# Replacements in an antibody Fv against a rhodanese domain-containing protein

The target is a rhodanese domain-containing protein from Gammaproteobacteria.

Target sequence: MSNFKNISVEEAKELLRADNYLIDIRDKESFSISHVEGALNLSDENIDDFIKNSKKNRPTIIYCYKGISSQKLAHYLSTQGFENAYSVDGGFENWKE

Starting Fv, with heavy and light chains each numbered sequentially: VH: QVQLVESGGGLVQPGGSLRLSCAASGFTLDDYDESWVRQAPGKGLEWVSAINPFNGRTYYADSVKGRFTISRDNSKNTLYLQMNSLRAEDTAVYYCAREEKLRVLSHQLHVWGQGTLVTVSS VL: QSALTQPASVSGSPGQSITISCTGTSSDVRYLDYVSWYQQHPGKAPKLMIYGVSKRPSGVSNRFSGSKSGNTASLTISGLQAGDEADYYCSSNPYDSLPYVFGTGTKVEIK

Predicted complex (target, then binder):
């Protein structure tokens, strides 16, 4: 069973105050124009390396454009041993207030 | 063999209700995103609704929001679409469809049922 | 409501190649995210032919190929055969989200 959670932008910002991985799965161009500070742009090109090299007990916060696709990655990471995977409701659209 | 089979279509008057069923075999519904897609006679495809298998969140096209409810019964491996307050423009063949296994780039409807016809007419 | 425009029909002779276009209503190229193509014969359910712009599911002939440039995605069918005569729909998930947005559909005719 997946153990990922849906969280608000406010909850995500609180998690960012401590150790974390912050993941942006939007396309490269959108990421280069604007993204949350400290985010890693993740795609099919680098996801396997990320999974291989990451500490699985570290909170992993994932956002996309509107919060739909980040749920899929959060679930996928939970099946790969990540203990605390989070999907941000509303995505970058809500974050850039 | 992986299969989806719709049932429950028929003739209904405007304002009426129908519940469509989509029986899955060869896989479990709680591992995949599922959608309902409809096609009015002689027209194109229109996405109607989806349900997330892991958190149960539901999504609807604006044209059906508030009138249709997607659900599933994992013990029966069956997806449902409850359609209320039906209108003539809801007349269509209704398909259930399944995405491929969940991953970040899985936006395709890979498995489709045969469809069931809903006719809304006086 | 469809926001992806396709030609109403495209025709070709057996053995020829044809291309079906799928154009978004906006210049924002992210409107054409996760483009897929579906084939539908009369009275049958759609069948996925291309996903992720250019990827083919297992069992789909390599005569079918997809591409995207700017705000237009394309499906190319090479070596046209009688069995390719069908309606073809593109779809996208703008901004990597829901809903699926389907194109207006193209009837492919073999002359």
């Amino acid at each position: 069973m997946s153990n990922f959670k849906n969280i608000s932008v406010e909850e995500a910002k609180e998690l960012l105050r401590a150790d974390n991985y912050l993941i942006d799965i939007r396309d490269k161009e959108s990421f280069s124009i604007s993204h949350v500070e400290g985010a890693l742009n993740l795609s099919d090109e680098n996801i396997d390396d990320f999974i291989k090299n990451s500490k699985k007990n570290r909170p992993t916060i994932i956002y996309c454009y509107k919060g739909i696709s980040s749920q899929k990655l959060a679930h996928y990471l939970s099946t790969q041993g990540f203990e605390n995977a989070y999907s941000v409701d509303g995505g970058f659209e809500n974050w850039k207030e | 063999q992986v299969q989806l089979v719709e049932s429950g279509g028929g003739l209904v008057q405007p304002g009426g209700s129908l519940r469509l069923s989509c029986a899955a075999s060869g896989f479990t519904l709680d591992d995949y995103d599922e959608s309902w897609v409809r096609q009015a006679p002689g027209k194109g495809l229109e996405w109607v609704s989806a349900i997330n298998p892991f958190n149960g969140r539901t999504y609807y096209a604006d044209s059906v929001k508030g009138r249709f409810t997607i659900s599933r019964d994992n013990s029966k491996n069956t997806l449902y679409l409850q359609m209320n307050s039906l209108r003539a423009e809801d007349t269509a063949v209704y398909y259930c469809a399944r995405e491929e296994k969940l991953r970040v780039l899985s936006h395709q409807l890979h498995v489709w049922g045969q469809g069931t016809l809903v006719t809304v007419s006086s | 409501q469809s926001a992806l425009t396709q030609p109403a029909s495209v025709s070709g002779s057996p053995g020829q190649s044809i291309t079906i276009s799928c154009t978004g209503t906006s210049s924002d190229v992210r409107y054409l995210d996760y483009v897929s193509w579906y084939q539908q014969h009369p009275g049958k359910a759609p069948k996925l032919m291309i996903y992720g712009v250019s990827k083919r599911p297992s069992g789909v002939s390599n005569r079918f190929s997809g591409s995207k440039s700017g705000n237009t995605a394309s499906l190319t069918i090479s070596g046209l055969q009688a069995g390719d005569e069908a309606d073809y729909y593109c779809s996208s998930n703008p901004y990597d989200s829901l809903p699926y947005v389907f194109g207006t559909g193209t009837k492919v005719e073999i002359k």

All structures here are predictions, and each change in binding is a computational model's assessment of them, not a measurement.

Step 1. Heavy K101→R replaces a lysine with no stable target contact, and light K55→R one that grazes target D44. Predicted affinity is higher, and the variant becomes the current lead. Heavy R101 hydrogen-bonds to the target K72 backbone and lies against target Y76, while light R55 forms a salt bridge with target E45. Heavy R103 moves from target D48 and Y76 to D44. Arginine's longer reach may explain the gain, though neither replacement is tested alone.

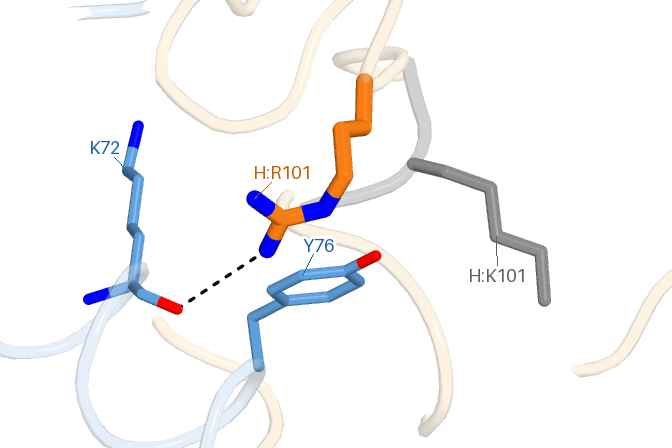
Heavy K101→R beside target K72 and Y76, with the old side chain gray, the new one orange and target residues blue. Each close-up shows one of several predicted models, with close polar atoms joined by dashes; the text follows the consensus of the predictions, so the two can differ.

Step 2. Heavy N55→D alters an amide that hydrogen-bonds to target N6 and Q71. By the model, the variant is far less likely to bind. The aspartate only brushes target Q71, and heavy Y59 loses its own bond to that residue. Aspartate's side chain cannot donate a hydrogen bond, which probably unsettles this polar network.

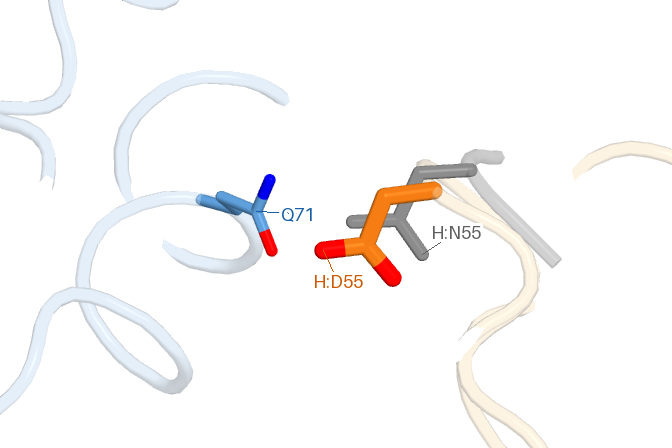
Heavy N55→D near target Q71, with the old binder overlaid on the new pose.

Step 3. Heavy F54→Y adds a hydroxyl to a ring resting on target H75, and heavy R101→E reverses the charge beside target K72 and Y76. The pair is inferior by the score. The tyrosine contacts target F4 and H75, but the glutamate keeps neither of the arginine's interactions, making it the likelier cause.

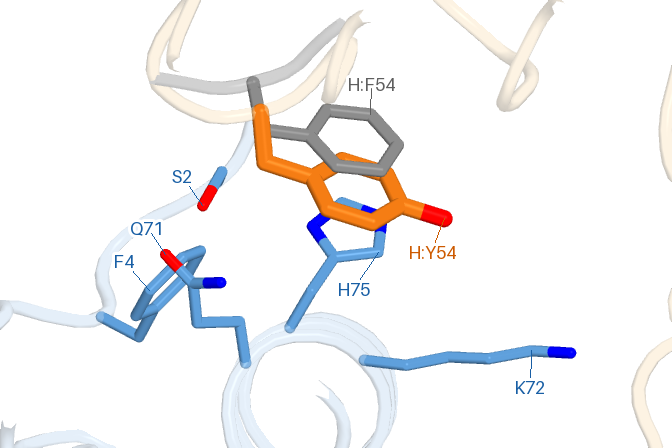
Heavy F54→Y among target F4, Q71, K72 and H75.

Step 4. Heavy N52→R and F54→R replace a residue at the edge of target Q71 and the ring on target H75. Predicted affinity is much lower. The model cannot place this variant reliably, so its contacts offer no explanation. Two bulky cations may be hard to accommodate near target K72.

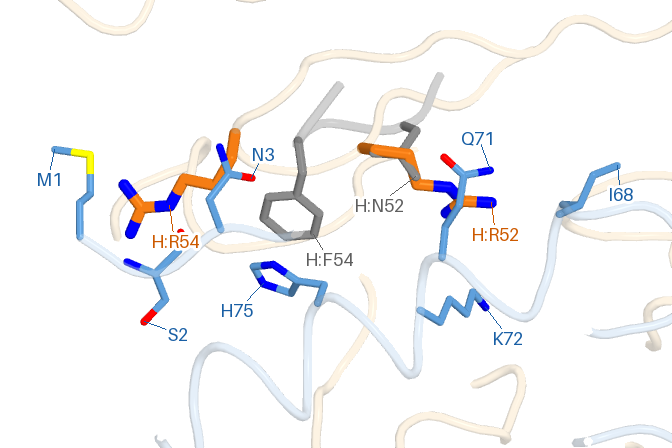
Heavy N52→R and F54→R with target I68, Q71, K72 and H75.

Step 5. Heavy L102→I changes a residue with no persistent target contact, and light Y34→K one that skims target D27. The result is far superior by the score and becomes the current lead. Neither new side chain holds a target contact. Light R30 gains a hydrogen bond to target S30, while the heavy chain loses some contacts with target D44. Attraction between the lysine and acidic target D27 is plausible, but the contacts do not explain so large a gain.

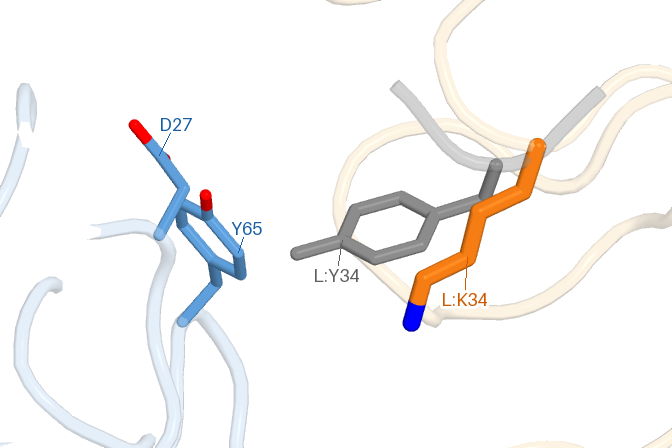
Light Y34→K near target D27 and Y65.

Step 6. Heavy D33→H replaces an aspartate that forms a salt bridge with target K72. The model rates binding as far less likely. The histidine makes only a glancing contact with target I68, and heavy N55 loses its bonds to target N6 and Q71. Removing the charge pair probably also disturbs the adjacent heavy CDR2 loop.

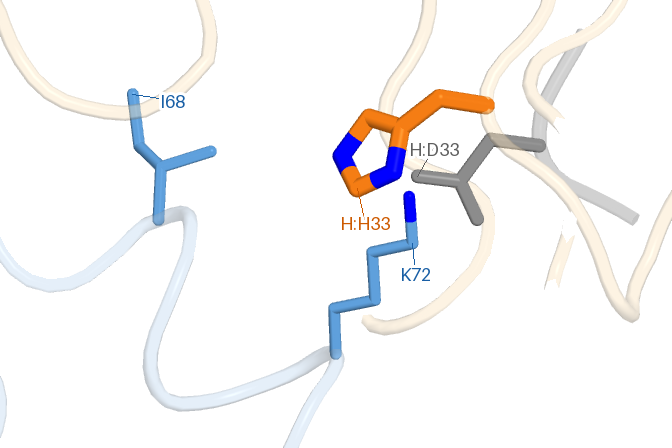
Heavy D33→H with target I68 and K72.

Step 7. Heavy R101→G removes the side chain that meets target K72 and Y76, while light D96→N neutralizes a residue lying against target S69. Predicted affinity is far lower. Light N96 makes a backbone hydrogen bond to target S69, but the glycine holds no contact, and heavy R103 swings from target D44 and E45 back to D48 and Y76. Heavy R101 may therefore help organize its CDR3 loop.

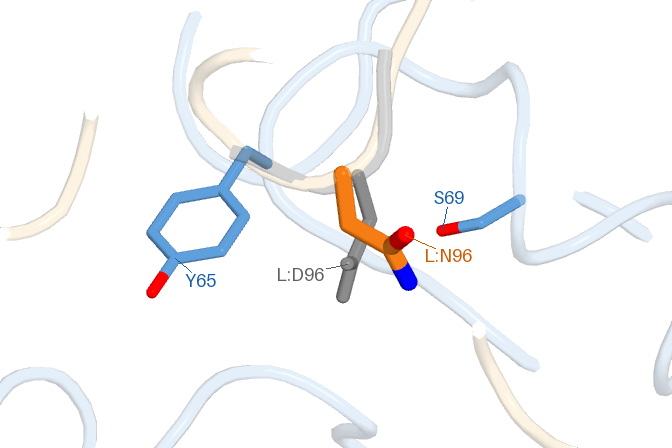
Light D96→N beside target Y65 and S69.

Step 8. Heavy Q108→V changes a CDR3 residue that makes no lasting contact with the target. The variant is more likely to bind, by the model, and is carried forward as the current lead. The valine does not engage the target either, so contacts do not account for the result. Its branched side chain might restrain the loop.

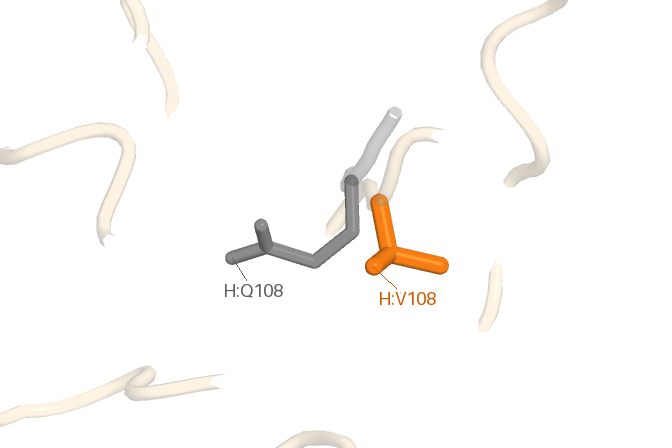
Heavy Q108→V, with no target residue near enough to show.

Step 9. Heavy V104→L lengthens a residue that sits against target I47 and Y76 and bonds through its backbone to target D44. By the score, this is far inferior. The leucine keeps all those contacts, leaving the loss largely unexplained. Light D33 now lies close to target D27, so repulsion between these acids may contribute.

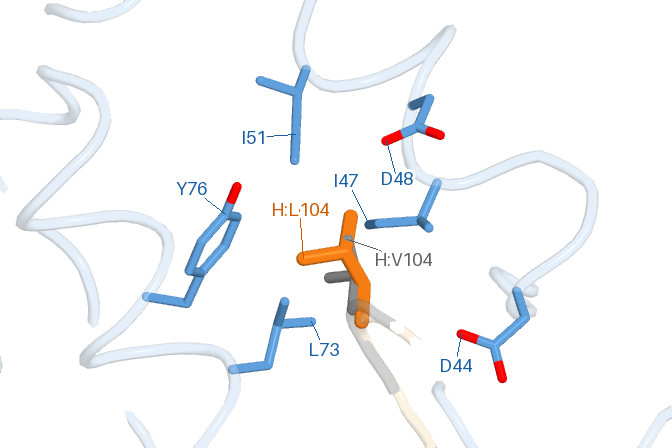
Heavy V104→L among target D44, I47, L73 and Y76.

Step 10. Heavy R57→N replaces an arginine that touches target N6 and pairs with target D89. Light Y95→I replaces a tyrosine that lies on target Y65 and bonds through its backbone to target S69. Predicted affinity is lower. The isoleucine preserves both interactions, whereas the asparagine disengages and heavy N55 and Y59 lose their hydrogen bonds. The missing salt bridge is the likelier cause.

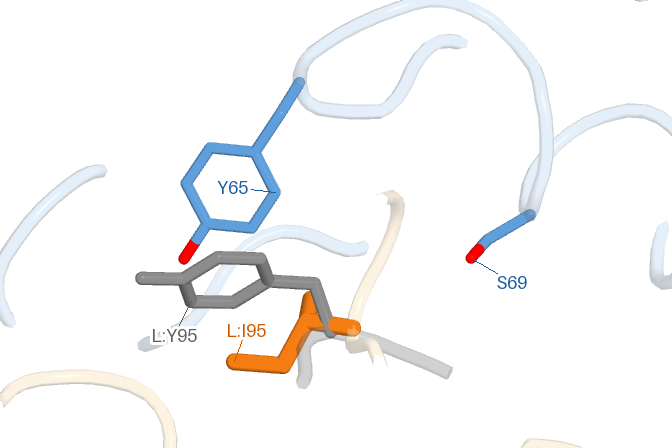
Light Y95→I next to target Y65 and S69.

Step 11. Heavy F54→M replaces the ring on target H75. Heavy L105→N replaces a leucine nestled against target I25, S43 and L73, with a backbone bond to D44. The model finds the variant much less likely to bind. The methionine touches target S2, F4 and H75, but the asparagine only hydrogen-bonds to target D44, and the pose shifts. A polar amide probably suits the leucine's largely nonpolar site poorly.

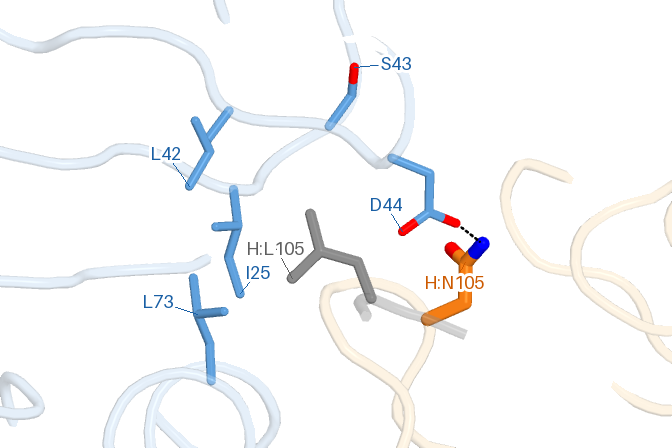
Heavy L105→N with target I25, S43, D44 and L73.

Step 12. Heavy F54→V shrinks the residue on target H75, and heavy Y59→V removes a tyrosine that covers target I68 and hydrogen-bonds to target Q71. This design is far inferior by the score. Heavy V54 reaches target F4 and H75, but heavy V59 has no stable contact, and light L98 also leaves target I68. Valine seems too short to stand in for the tyrosine.

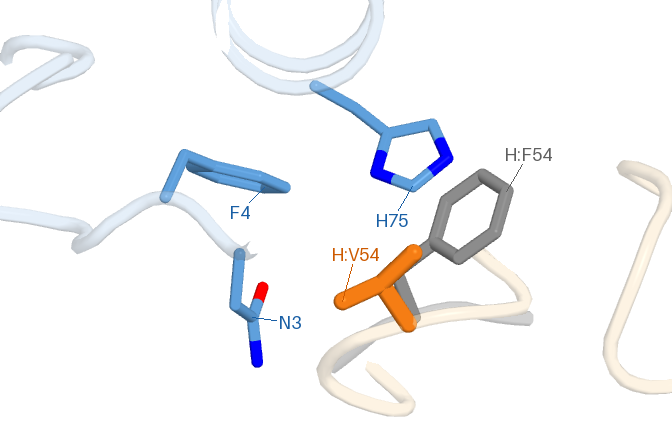
Heavy F54→V near target N3, F4 and H75.

Step 13. Heavy R103→H replaces an arginine that lies along target D44 and pairs with target E45, while heavy V104→Y enlarges the residue at target D44, I47 and Y76. Predicted affinity is lower. The histidine hydrogen-bonds to target D44, and the tyrosine adds contacts with target D48 and I51. These additions may fail to repay the lost salt bridge, or the site may favor a compact residue, as step 9 hints.

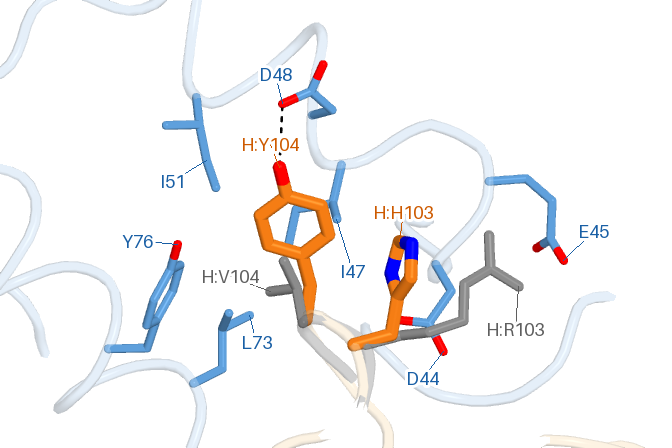
Heavy R103→H and V104→Y with target D44, E45, I47, D48 and Y76.

Step 14. Heavy F54→K puts a charge in place of the ring on target H75, and heavy R101→G removes the arginine at target K72 and Y76. Binding is far less likely, by the model. The lysine still meets target H75, but the glycine engages nothing, and heavy R103 loses its salt bridge to target E45. The same losses appear in step 7, which points toward the glycine without isolating it.

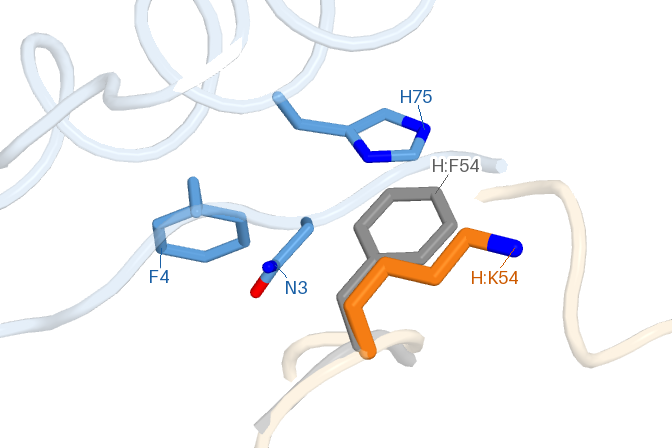
Heavy F54→K beside target N3, F4 and H75.

Step 15. Heavy N55→D changes the amide bonded to target N6 and Q71, and heavy S106→L removes a hydroxyl bonded to target D44. The score rates the pair inferior. The aspartate bonds only to target Q71, the leucine hardly reaches target D44, and heavy R57 parts from target D89. As in step 2, the acid appears to disrupt heavy CDR2.

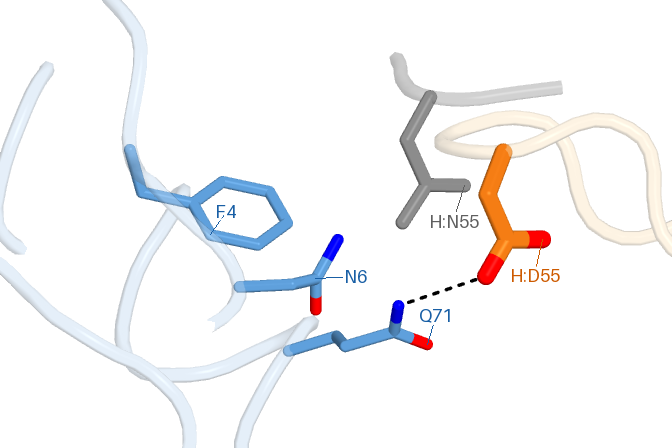
Heavy N55→D with target F4, N6 and Q71.

Step 16. Heavy N55→S and R57→L replace residues that together hold target N6, Q71 and D89. Predicted affinity is much lower. Both new side chains merely graze target Q71, and heavy Y59 loses its bond there. Serine is probably too short for this network, and leucine cannot form the salt bridge.

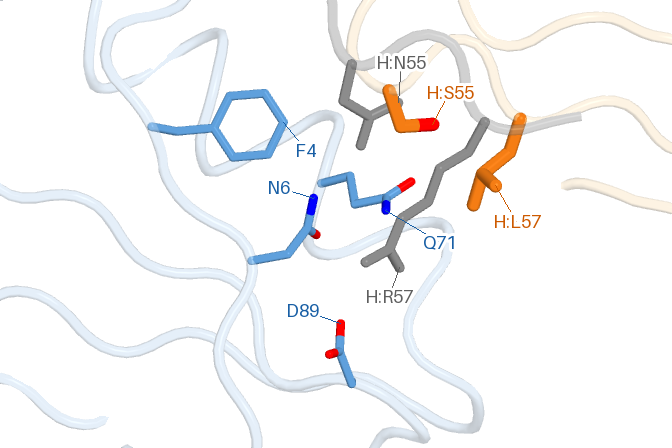
Heavy N55→S and R57→L near target N6, Q71 and D89.

Step 17. Heavy F54→T replaces the ring on target H75, and heavy L105→Y the leucine against target I25, S43 and L73. The variant is far inferior by the score. The threonine bonds to target H75 and touches N3 and F4. The tyrosine bonds to target D44 but loses the leucine's packing, and heavy R101 releases target K72 and Y76. Together with step 11, this suggests a site suited to a medium-sized aliphatic side chain.

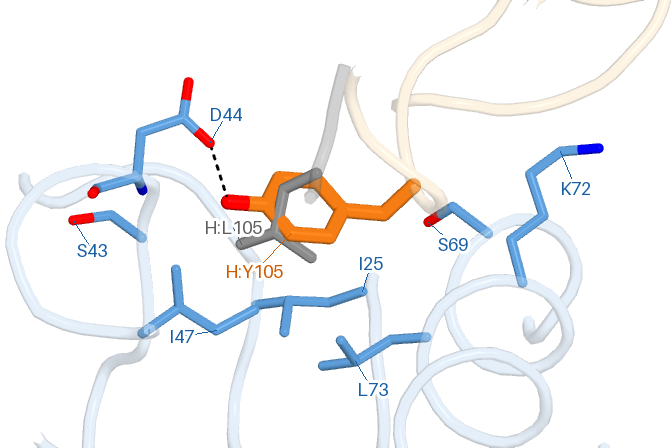
Heavy L105→Y among target I25, S43, D44 and L73.

Step 18. Heavy E99→A removes a salt bridge to target K72, and light Y95→R replaces the tyrosine at target Y65 and S69. By the model, the design is far less likely to bind. No dependable binding geometry emerges, so any reason is tentative. Losing an acid and adding a base may both disfavor the surface around target K72.

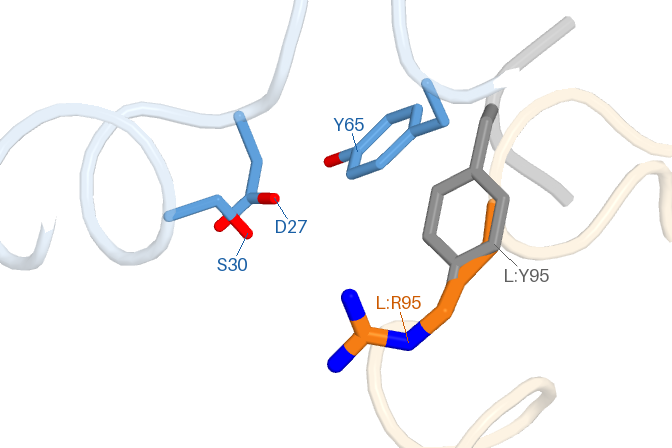
Light Y95→R with target D27, S30 and Y65, the variant overlaid on the earlier design's pose.

The best design is the lead from step 8, carrying heavy K101→R, L102→I and Q108→V with light Y34→K and K55→R. Its predicted affinity is far higher than that of the starting Fv, and its interface is modelled with confidence.

Final sequence: VH: QVQLVESGGGLVQPGGSLRLSCAASGFTLDDYDESWVRQAPGKGLEWVSAINPFNGRTYYADSVKGRFTISRDNSKNTLYLQMNSLRAEDTAVYYCAREERIRVLSHVLHVWGQGTLVTVSS VL: QSALTQPASVSGSPGQSITISCTGTSSDVRYLDKVSWYQQHPGKAPKLMIYGVSRRPSGVSNRFSGSKSGNTASLTISGLQAGDEADYYCSSNPYDSLPYVFGTGTKVEIK

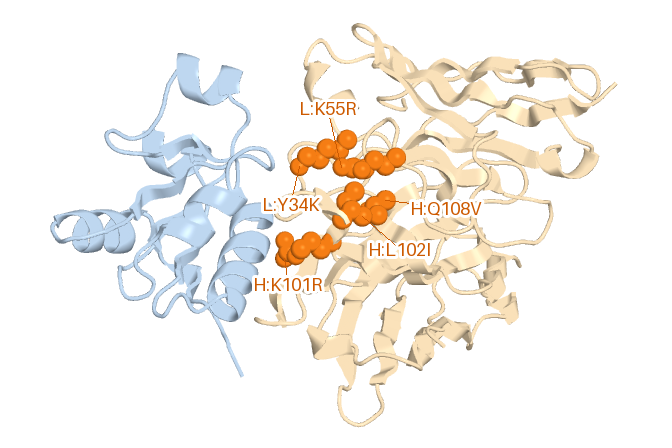
The final complex, with the target pale blue, the binder pale orange and side chains that differ from the start as orange spheres.

The predictions favor a heavy CDR3 that combines charge pairing with compact nonpolar packing. Heavy E99 pairs with target K72, heavy R101 spans the target K72 backbone and Y76, and heavy R103 pairs with target E45. Heavy V104 fits against target I47 and Y76, and heavy L105 against target I25 and L73, while their backbones and heavy S106 hydrogen-bond to target D44.

In heavy CDR2, the model prefers a neutral amide at 55 for target N6 and Q71, arginine at 57 for target D89, and tyrosine at 59 for target I68 and Q71. Heavy F54 rests on target H75, but it is never replaced alone, so the need for a ring is uncertain. Light R30 supplies a positive charge for target D27, and light Y95 and L98 offer nonpolar surface to target Y65 and I68.

The predictions most clearly disfavor aspartate at heavy 55, histidine for the acid at heavy 33, and leucine at heavy 104. Paired replacements also argue against giving up the arginines at heavy 57 and 101 or making heavy 105 polar or bulky. Extra contacts do not ensure higher predicted affinity, and loop positions that do not engage the target, such as heavy 108, can still raise it.